Designing a nanobody against a Knr4/Smi1-like protein

The target is a bacterial Knr4/Smi1-like domain-containing protein: MDNKPPKKVVTNDASIDNAETKLGVKYPQILRDKLKEHNGFTWGFFERFYPVFDEEDKFHTFDDVVRENENPNGWKRALPEGFVAIADDGGGYALVLSTNKDGKVYHYNNDTGDVTLFAENDEELKKKLDEQDMEMEKIKSED

The starting nanobody, numbered sequentially rather than by an antibody scheme: QVQLQESGGGLVQAGGSLRLSCAASGNISSSEPMGWYRQAPGKEREFVAAIGRKDVTNYADSVKGRFTISRDNAKNTVYLQMNSLKPEDTAVYYCASDESDYWGQGTQVTVSS

Structure prediction before any mutation:
């Protein structure tokens, strides 16, 4: 008999649209698709791509992308104007989107304040994050 | 998988206080949410409180202002301070984390009128 805590693993376009409207950004399609497969996920070195909010799953979505940026000590306080964080690595780096909706993903270093291009498009984003996943697996297997 | 052990329940008069603890068997990242659900007899298990990254918290409306969730990352322990308890808070309280695949036995809280 399955005695598991509830999990929220999917979302929908309406919830993603709402987050985009509140933040003034547009998710690349690949990230939108991944959120619909699993609302909040790990990819590459980034421990946490933030979920979008769902009132019916407060346990998993109270710490959503809007709240992570807009809390008093959230990313909005640290990021240059015009950028919104969508993921972090737990160690001071974030992936961010531009409010000019250019389809690109940027990398933010919280220690230096630098924003640099990470991926120009979905194909490059997937390649880089998948390569990071492979590097993580290599590190684990060297034990 | 991380295992969770609840403790601190008991019998208390209405208006009283209890502090629940949830000890985890291993390190849980401070980026992982932890929280509490409860289940009263004949009712569905319901969300009570959660704490996540940077100690951001969320509460069910029925407990806001009376319950406080906190975390001690050095001890891998989450706490639920329950004040101004009411008979309707009577339930088995369960700790939750996505790092744990199963509910534990929980801890019984009984609030007498």

Every structure here, and every gain, loss or lack of change in binding, is a computational estimate rather than a measurement.

Trial 1. Problem: The starting nanobody is the first template, the design to beat. Its Ala50, in the CDR2 loop, rests against target Phe59 and Phe62, while Ser100 in CDR3 grazes target Pro5. What follows from changing alanine 50 to tyrosine and serine 100 to threonine? Solution: The pair is predicted to be severely damaging, and the complex cannot be modelled with confidence. Tyrosine may be too bulky beside the two target rings, though neither substitution is isolated here.

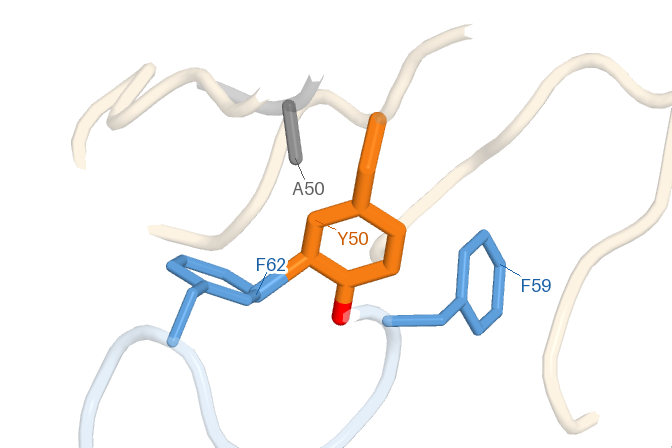
Alanine 50 to tyrosine near target Phe59 and Phe62, with the old side chain gray, the new one orange and target residues blue. Throughout, dashed lines are the polar contacts of just the one model drawn; only those that persist from model to model count as bonds in the text.

Trial 2. Problem: Binder Ser100 makes only slight contact with target Pro5. How does serine 100 to arginine fare alone? Solution: It is a poorer predicted binder, with no dependable placement on the target. A long, positive side chain may be unwelcome near the target's lysine-bearing N-terminal stretch, but the contacts do not establish this.

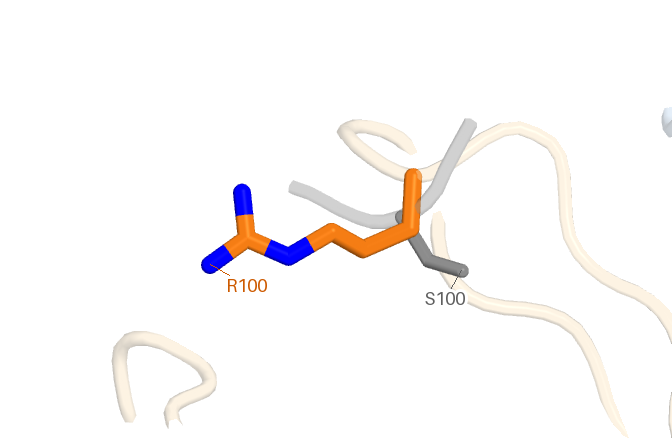
Serine 100 to arginine, with no target residue close enough to draw.

Trial 3. Problem: In CDR2, Thr57 forms a backbone hydrogen bond to target Arg67, and in CDR3, Asp98 hydrogen-bonds to target His60. What is the effect of threonine 57 to isoleucine with aspartate 98 to leucine? Solution: The result is a large predicted loss, and the binding arrangement becomes uncertain. Isoleucine keeps its backbone groups, whereas leucine has no side-chain oxygen to offer the histidine. That makes position 98 a suspect, although either substitution could contribute.

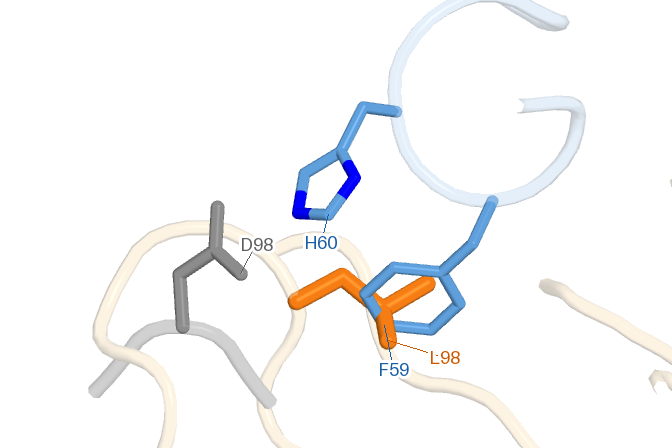
Aspartate 98 to leucine, laid onto the template's pose, with target Phe59 and His60.

Trial 4. Problem: Asp101 in the binder's CDR3 lies at the fringe of target Asn3, Lys4, Pro5 and Lys7. What does aspartate 101 to phenylalanine do? Solution: It is predicted to be tolerated, ranking about level with the template, which is retained. The ring only brushes Asn3, Lys4 and Pro5. Binder Tyr102 now leans on target Lys4, while the Thr57 bond to target Arg67 disappears. Position 101 seems peripheral enough to accept a different chemistry without profiting from it.

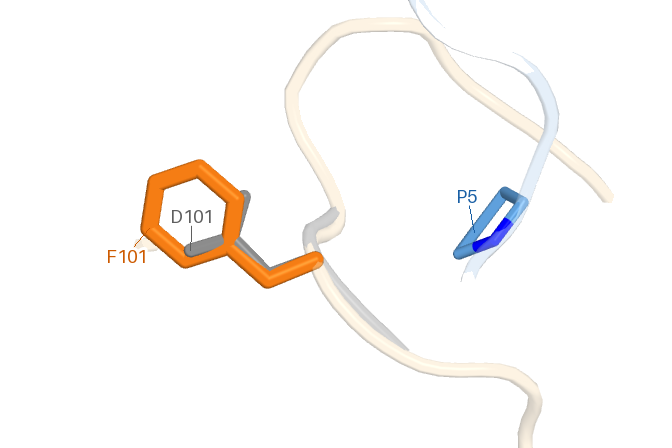
Aspartate 101 to phenylalanine beside target Pro5, with the old binder laid onto the new pose.

Trial 5. Problem: Gly35 in the binder's CDR1 sits just within reach of target Phe59. What comes of glycine 35 to tryptophan? Solution: This is predicted to impair binding, and no reliable complex emerges. Aromatic rings can stack well, but only where there is room. Glycine's lack of a side chain may be what leaves space for the target's Phe59.

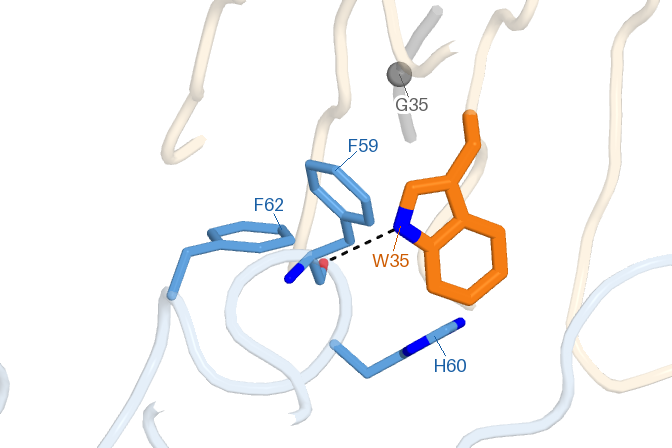
Glycine 35 to tryptophan, with target Phe59, His60 and Phe62.

Trial 6. Problem: Binder Asp98 has a hydrogen bond to target His60. How does aspartate 98 to asparagine compare? Solution: The variant is a poorer predicted binder whose position on the target is unresolved. Asparagine keeps nearly the same shape and can still form hydrogen bonds, so the negative charge it lacks may matter here.

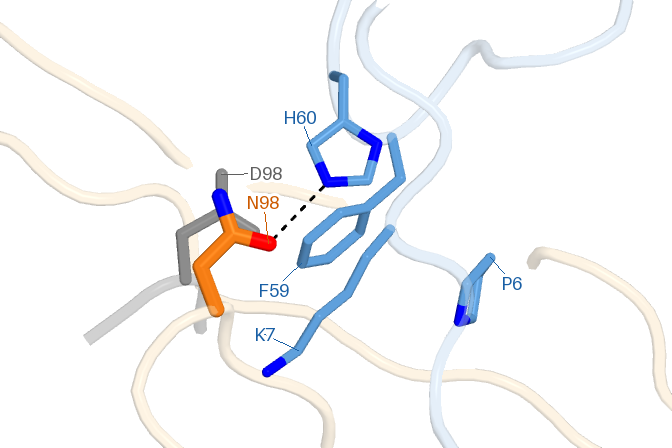
Aspartate 98 to asparagine, with target Pro6, Lys7, Phe59 and His60.

Trial 7. Problem: Ser31 in CDR1 skims target Arg48. What happens on changing serine 31 to threonine? Solution: A loss is predicted, with no trustworthy model of the complex. Threonine keeps the hydroxyl and adds just a methyl group, and the faint original contact does not explain the result.

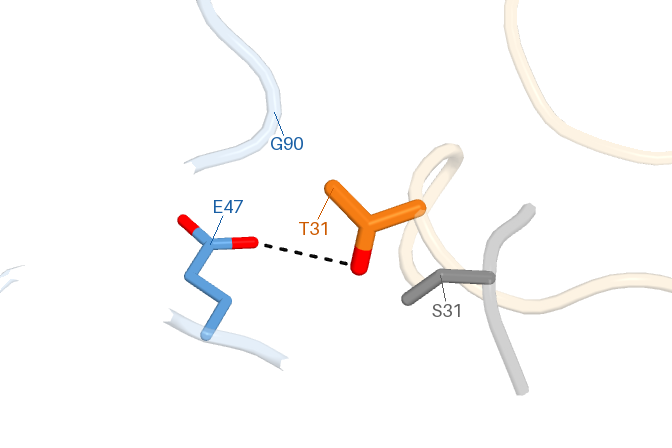
Serine 31 to threonine, with target Glu47 and Gly90.

Trial 8. Problem: Binder Ala50 lies against target Phe59 and Phe62, and Asp101 borders target Asn3, Lys4, Pro5 and Lys7. How do alanine 50 to proline and aspartate 101 to tryptophan perform together? Solution: They are predicted to be damaging, leaving the docking in doubt. Proline could distort the strand leading into CDR2, and position 101 has already accepted one aromatic ring. Tryptophan is larger, however, so the blame cannot be assigned.

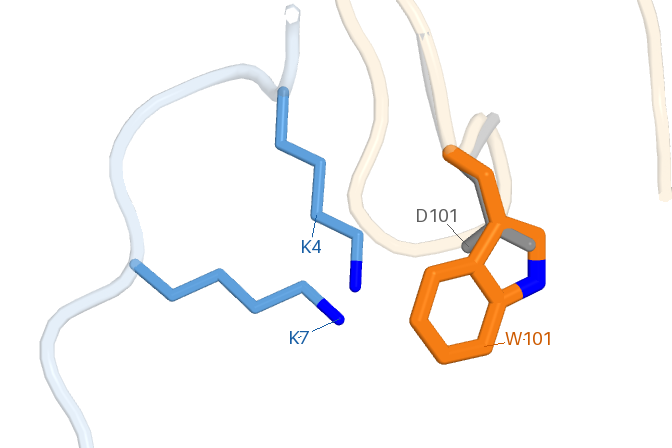
Aspartate 101 to tryptophan, laid onto the template's pose, with target Lys4 and Lys7.

Trial 9. Problem: The template still pairs its Asp98 with target His60. What is the outcome of aspartate 98 to glutamate? Solution: Binding is predicted to suffer, and the nanobody finds no convincing fit. Glutamate preserves the charge but reaches one carbon further. Taken with the asparagine and leucine variants, this suggests that the site prefers both aspartate's charge and its short length.

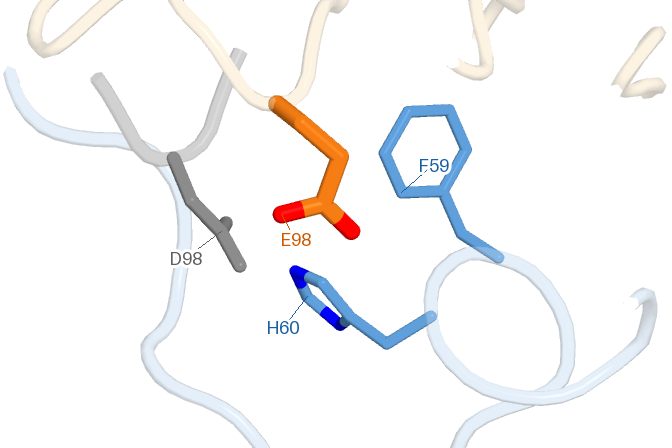
Aspartate 98 to glutamate, with target Phe59 and His60.

Trial 10. Problem: Pro33 in CDR1 presses against target Phe59 and Phe62. What results from proline 33 to arginine? Solution: The substitution is predicted to be advantageous and enters the template. Arg33 keeps both ring contacts, lies along His60, hydrogen-bonds to that residue's backbone and forms a salt bridge with target Asp63. Binder Tyr102 gains contact with target Lys4, while the Tyr37 contact with target Pro6 and the Asp98 bond to His60 are lost. Arginine probably suits this spot because its hydrocarbon stem covers the rings while its charged tip reaches an acid.

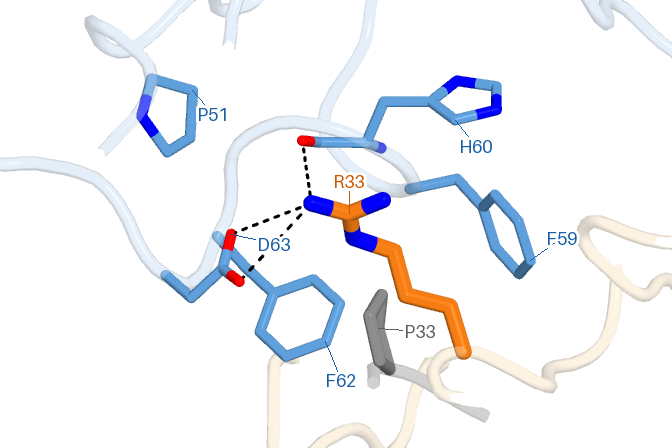
Proline 33 to arginine, with target Pro51, Phe59, His60, Phe62 and Asp63.

Trial 11. Problem: In the new template, Arg53 of CDR2 forms a salt bridge with target Glu47 and rests against the like-charged Arg48, while Thr57 grazes target Phe62. What about arginine 53 to tryptophan with threonine 57 to alanine? Solution: This combination is a poorer predicted binder. Trp53 contacts target Arg48 and Gly90, and Ala57 still grazes Phe62. Losing the salt bridge may cost more than relieving the repulsion returns, although the alanine's share is unknown.

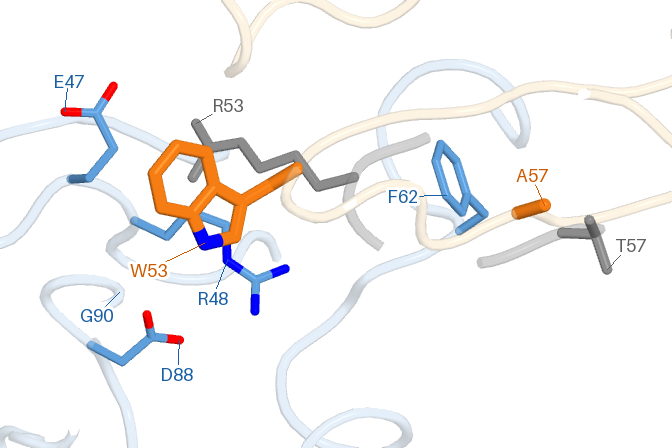
Arginine 53 to tryptophan and threonine 57 to alanine, with target Glu47, Arg48, Phe62, Asp88 and Gly90.

Trial 12. Problem: Gly52 in CDR2 comes just close enough to touch target Phe62. How does glycine 52 to alanine turn out? Solution: On this template it brings a predicted loss, and the bound position is unclear. The contacts give no firm reason, though the fit of an extra methyl group may depend on the surrounding loop.

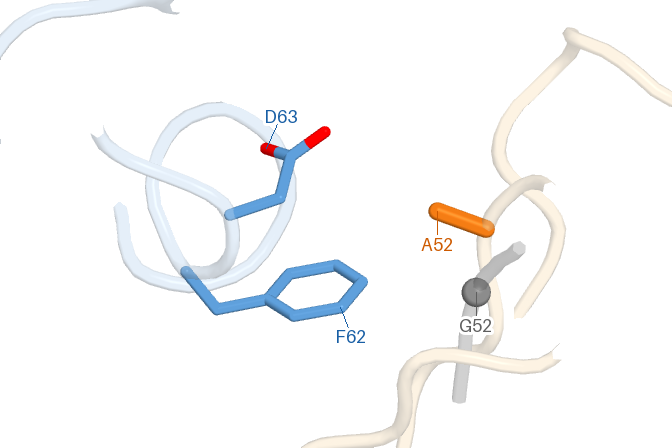
Glycine 52 to alanine, with target Phe62 and Asp63.

Trial 13. Problem: Binder Arg33 spans target Phe59, His60 and Phe62, bonding to the His60 backbone and pairing with Asp63. Binder Asp101 now forms a salt bridge with target Lys7. What follows from arginine 33 to glutamine with aspartate 101 to glutamate? Solution: Together they are predicted to impair binding, and no credible arrangement is found. Neutral glutamine cannot form the Asp63 salt bridge, a plausible cause, but the longer acid at 101 may also play a part.

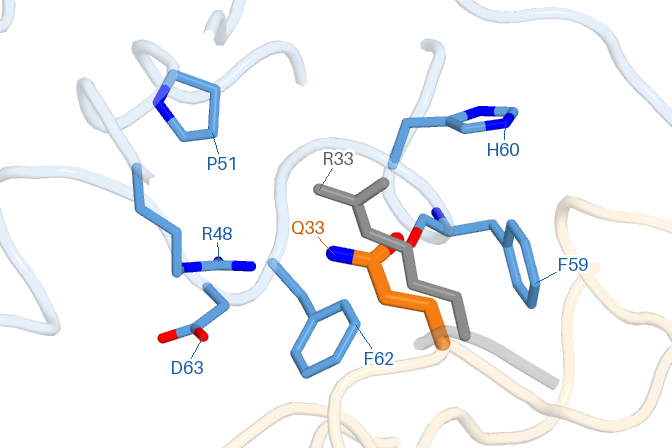
Arginine 33 to glutamine, with target Arg48, Pro51, Phe59, His60, Phe62 and Asp63.

Trial 14. Problem: Asn58 in CDR2 sits against target Phe62. What is the effect of asparagine 58 to glycine? Solution: A better predicted binder results and becomes the template. Gly58 only brushes target Phe62 and Arg67, but binder Lys54 now meets target Gly90, and Asp98 recovers its bond to target His60. Arg53 escapes its closeness to target Arg48, while Arg33 loses its bond to the His60 backbone. Removing the side chain may let the loop settle more comfortably.

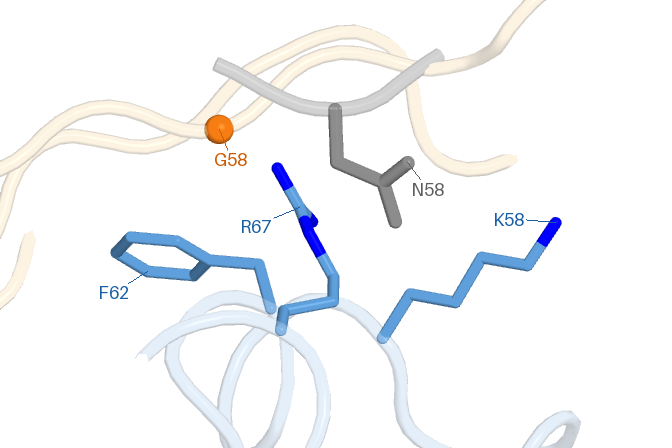
Asparagine 58 to glycine, with target Lys58, Phe62 and Arg67.

Trial 15. Problem: Binder Gly35 lightly touches target Phe59, and Tyr102 in CDR3 leans on target Lys4. How do glycine 35 to valine and tyrosine 102 to valine fare? Solution: They are predicted to be strongly damaging, with no well-defined complex. Valine at 35 may crowd Phe59, as suspected for tryptophan, and valine at 102 offers the lysine less surface. Their effects cannot be separated.

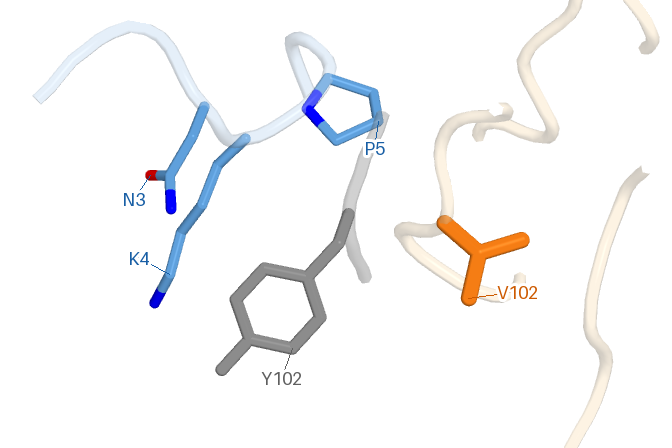
Tyrosine 102 to valine, laid onto the template's pose, with target Asn3, Lys4 and Pro5.

Trial 16. Problem: In CDR2, Gly52 skims target Phe62 and Val56 rests on it. What comes of glycine 52 to alanine with valine 56 to arginine? Solution: The pair yields a large predicted gain and is carried forward. Both new residues lie against Phe62, and Arg56 adds a salt bridge to target Glu68. Binder Arg53 and Lys54 each gain one to target Asp88. In exchange, Arg33 leaves Phe62 and nears the like-charged target Arg48, Lys54 leaves target Gly90, and Tyr102 leaves target Lys4. The new charge pairs probably help. Ala52 was unfavorable alone, but the template has since acquired Gly58, so neither substitution can take sole credit.

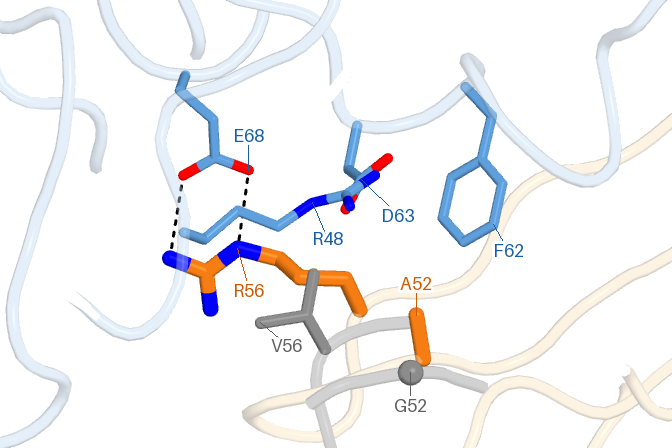
Valine 56 to arginine and glycine 52 to alanine, with target Arg48, Phe62, Asp63 and Glu68.

The best design carries Arg33, Ala52, Arg56 and Gly58. It is a far better predicted binder than the starting nanobody, and its interface is modelled with confidence: QVQLQESGGGLVQAGGSLRLSCAASGNISSSERMGWYRQAPGKEREFVAAIARKDRTGYADSVKGRFTISRDNAKNTVYLQMNSLKPEDTAVYYCASDESDYWGQGTQVTVSS

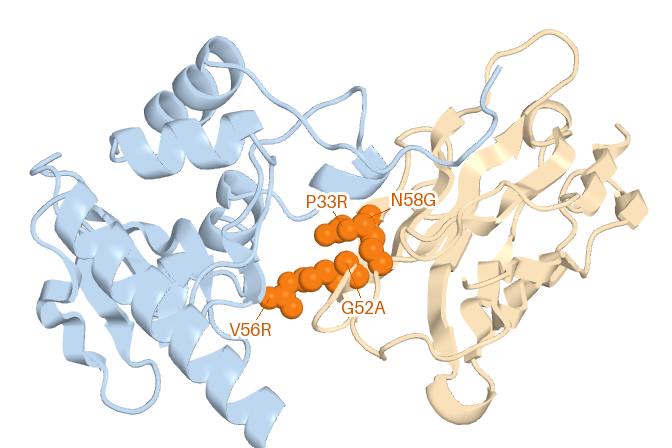
The final complex, with the target pale blue, the binder pale orange and the side chains that differ from the start as orange spheres.

The predictions favor a binder that closely surrounds the target's helical Phe59 and Phe62. Small binder residues, Ala50, Ala52 and Ala96, meet these rings, with framework Tyr37 and Phe47 also contacting Phe59. Glycine is preferred at 35 and 58.

Around this core, they favor long, positive side chains that reach the target's acids: Arg33 to Asp63, Arg56 to Glu68, Arg53 to Glu47 and Asp88, and Lys54 to Asp88. Binder acids serve elsewhere, with Asp98 meeting target His60, Asp61 meeting Lys58 and the more replaceable Asp101 meeting Lys7. Binder Trp103 covers target Asn3, Lys4 and Pro5, and Thr57 makes a backbone bond to target Arg67.

The predictions discourage bulk at binder position 35, arginine at 100, threonine at 31 and even close substitutes for Asp98. Paired trials also caution against tyrosine or proline at 50 and against removing the charge at 33 or 53. Finally, a substitution such as Ala52 is best judged together with its neighbors.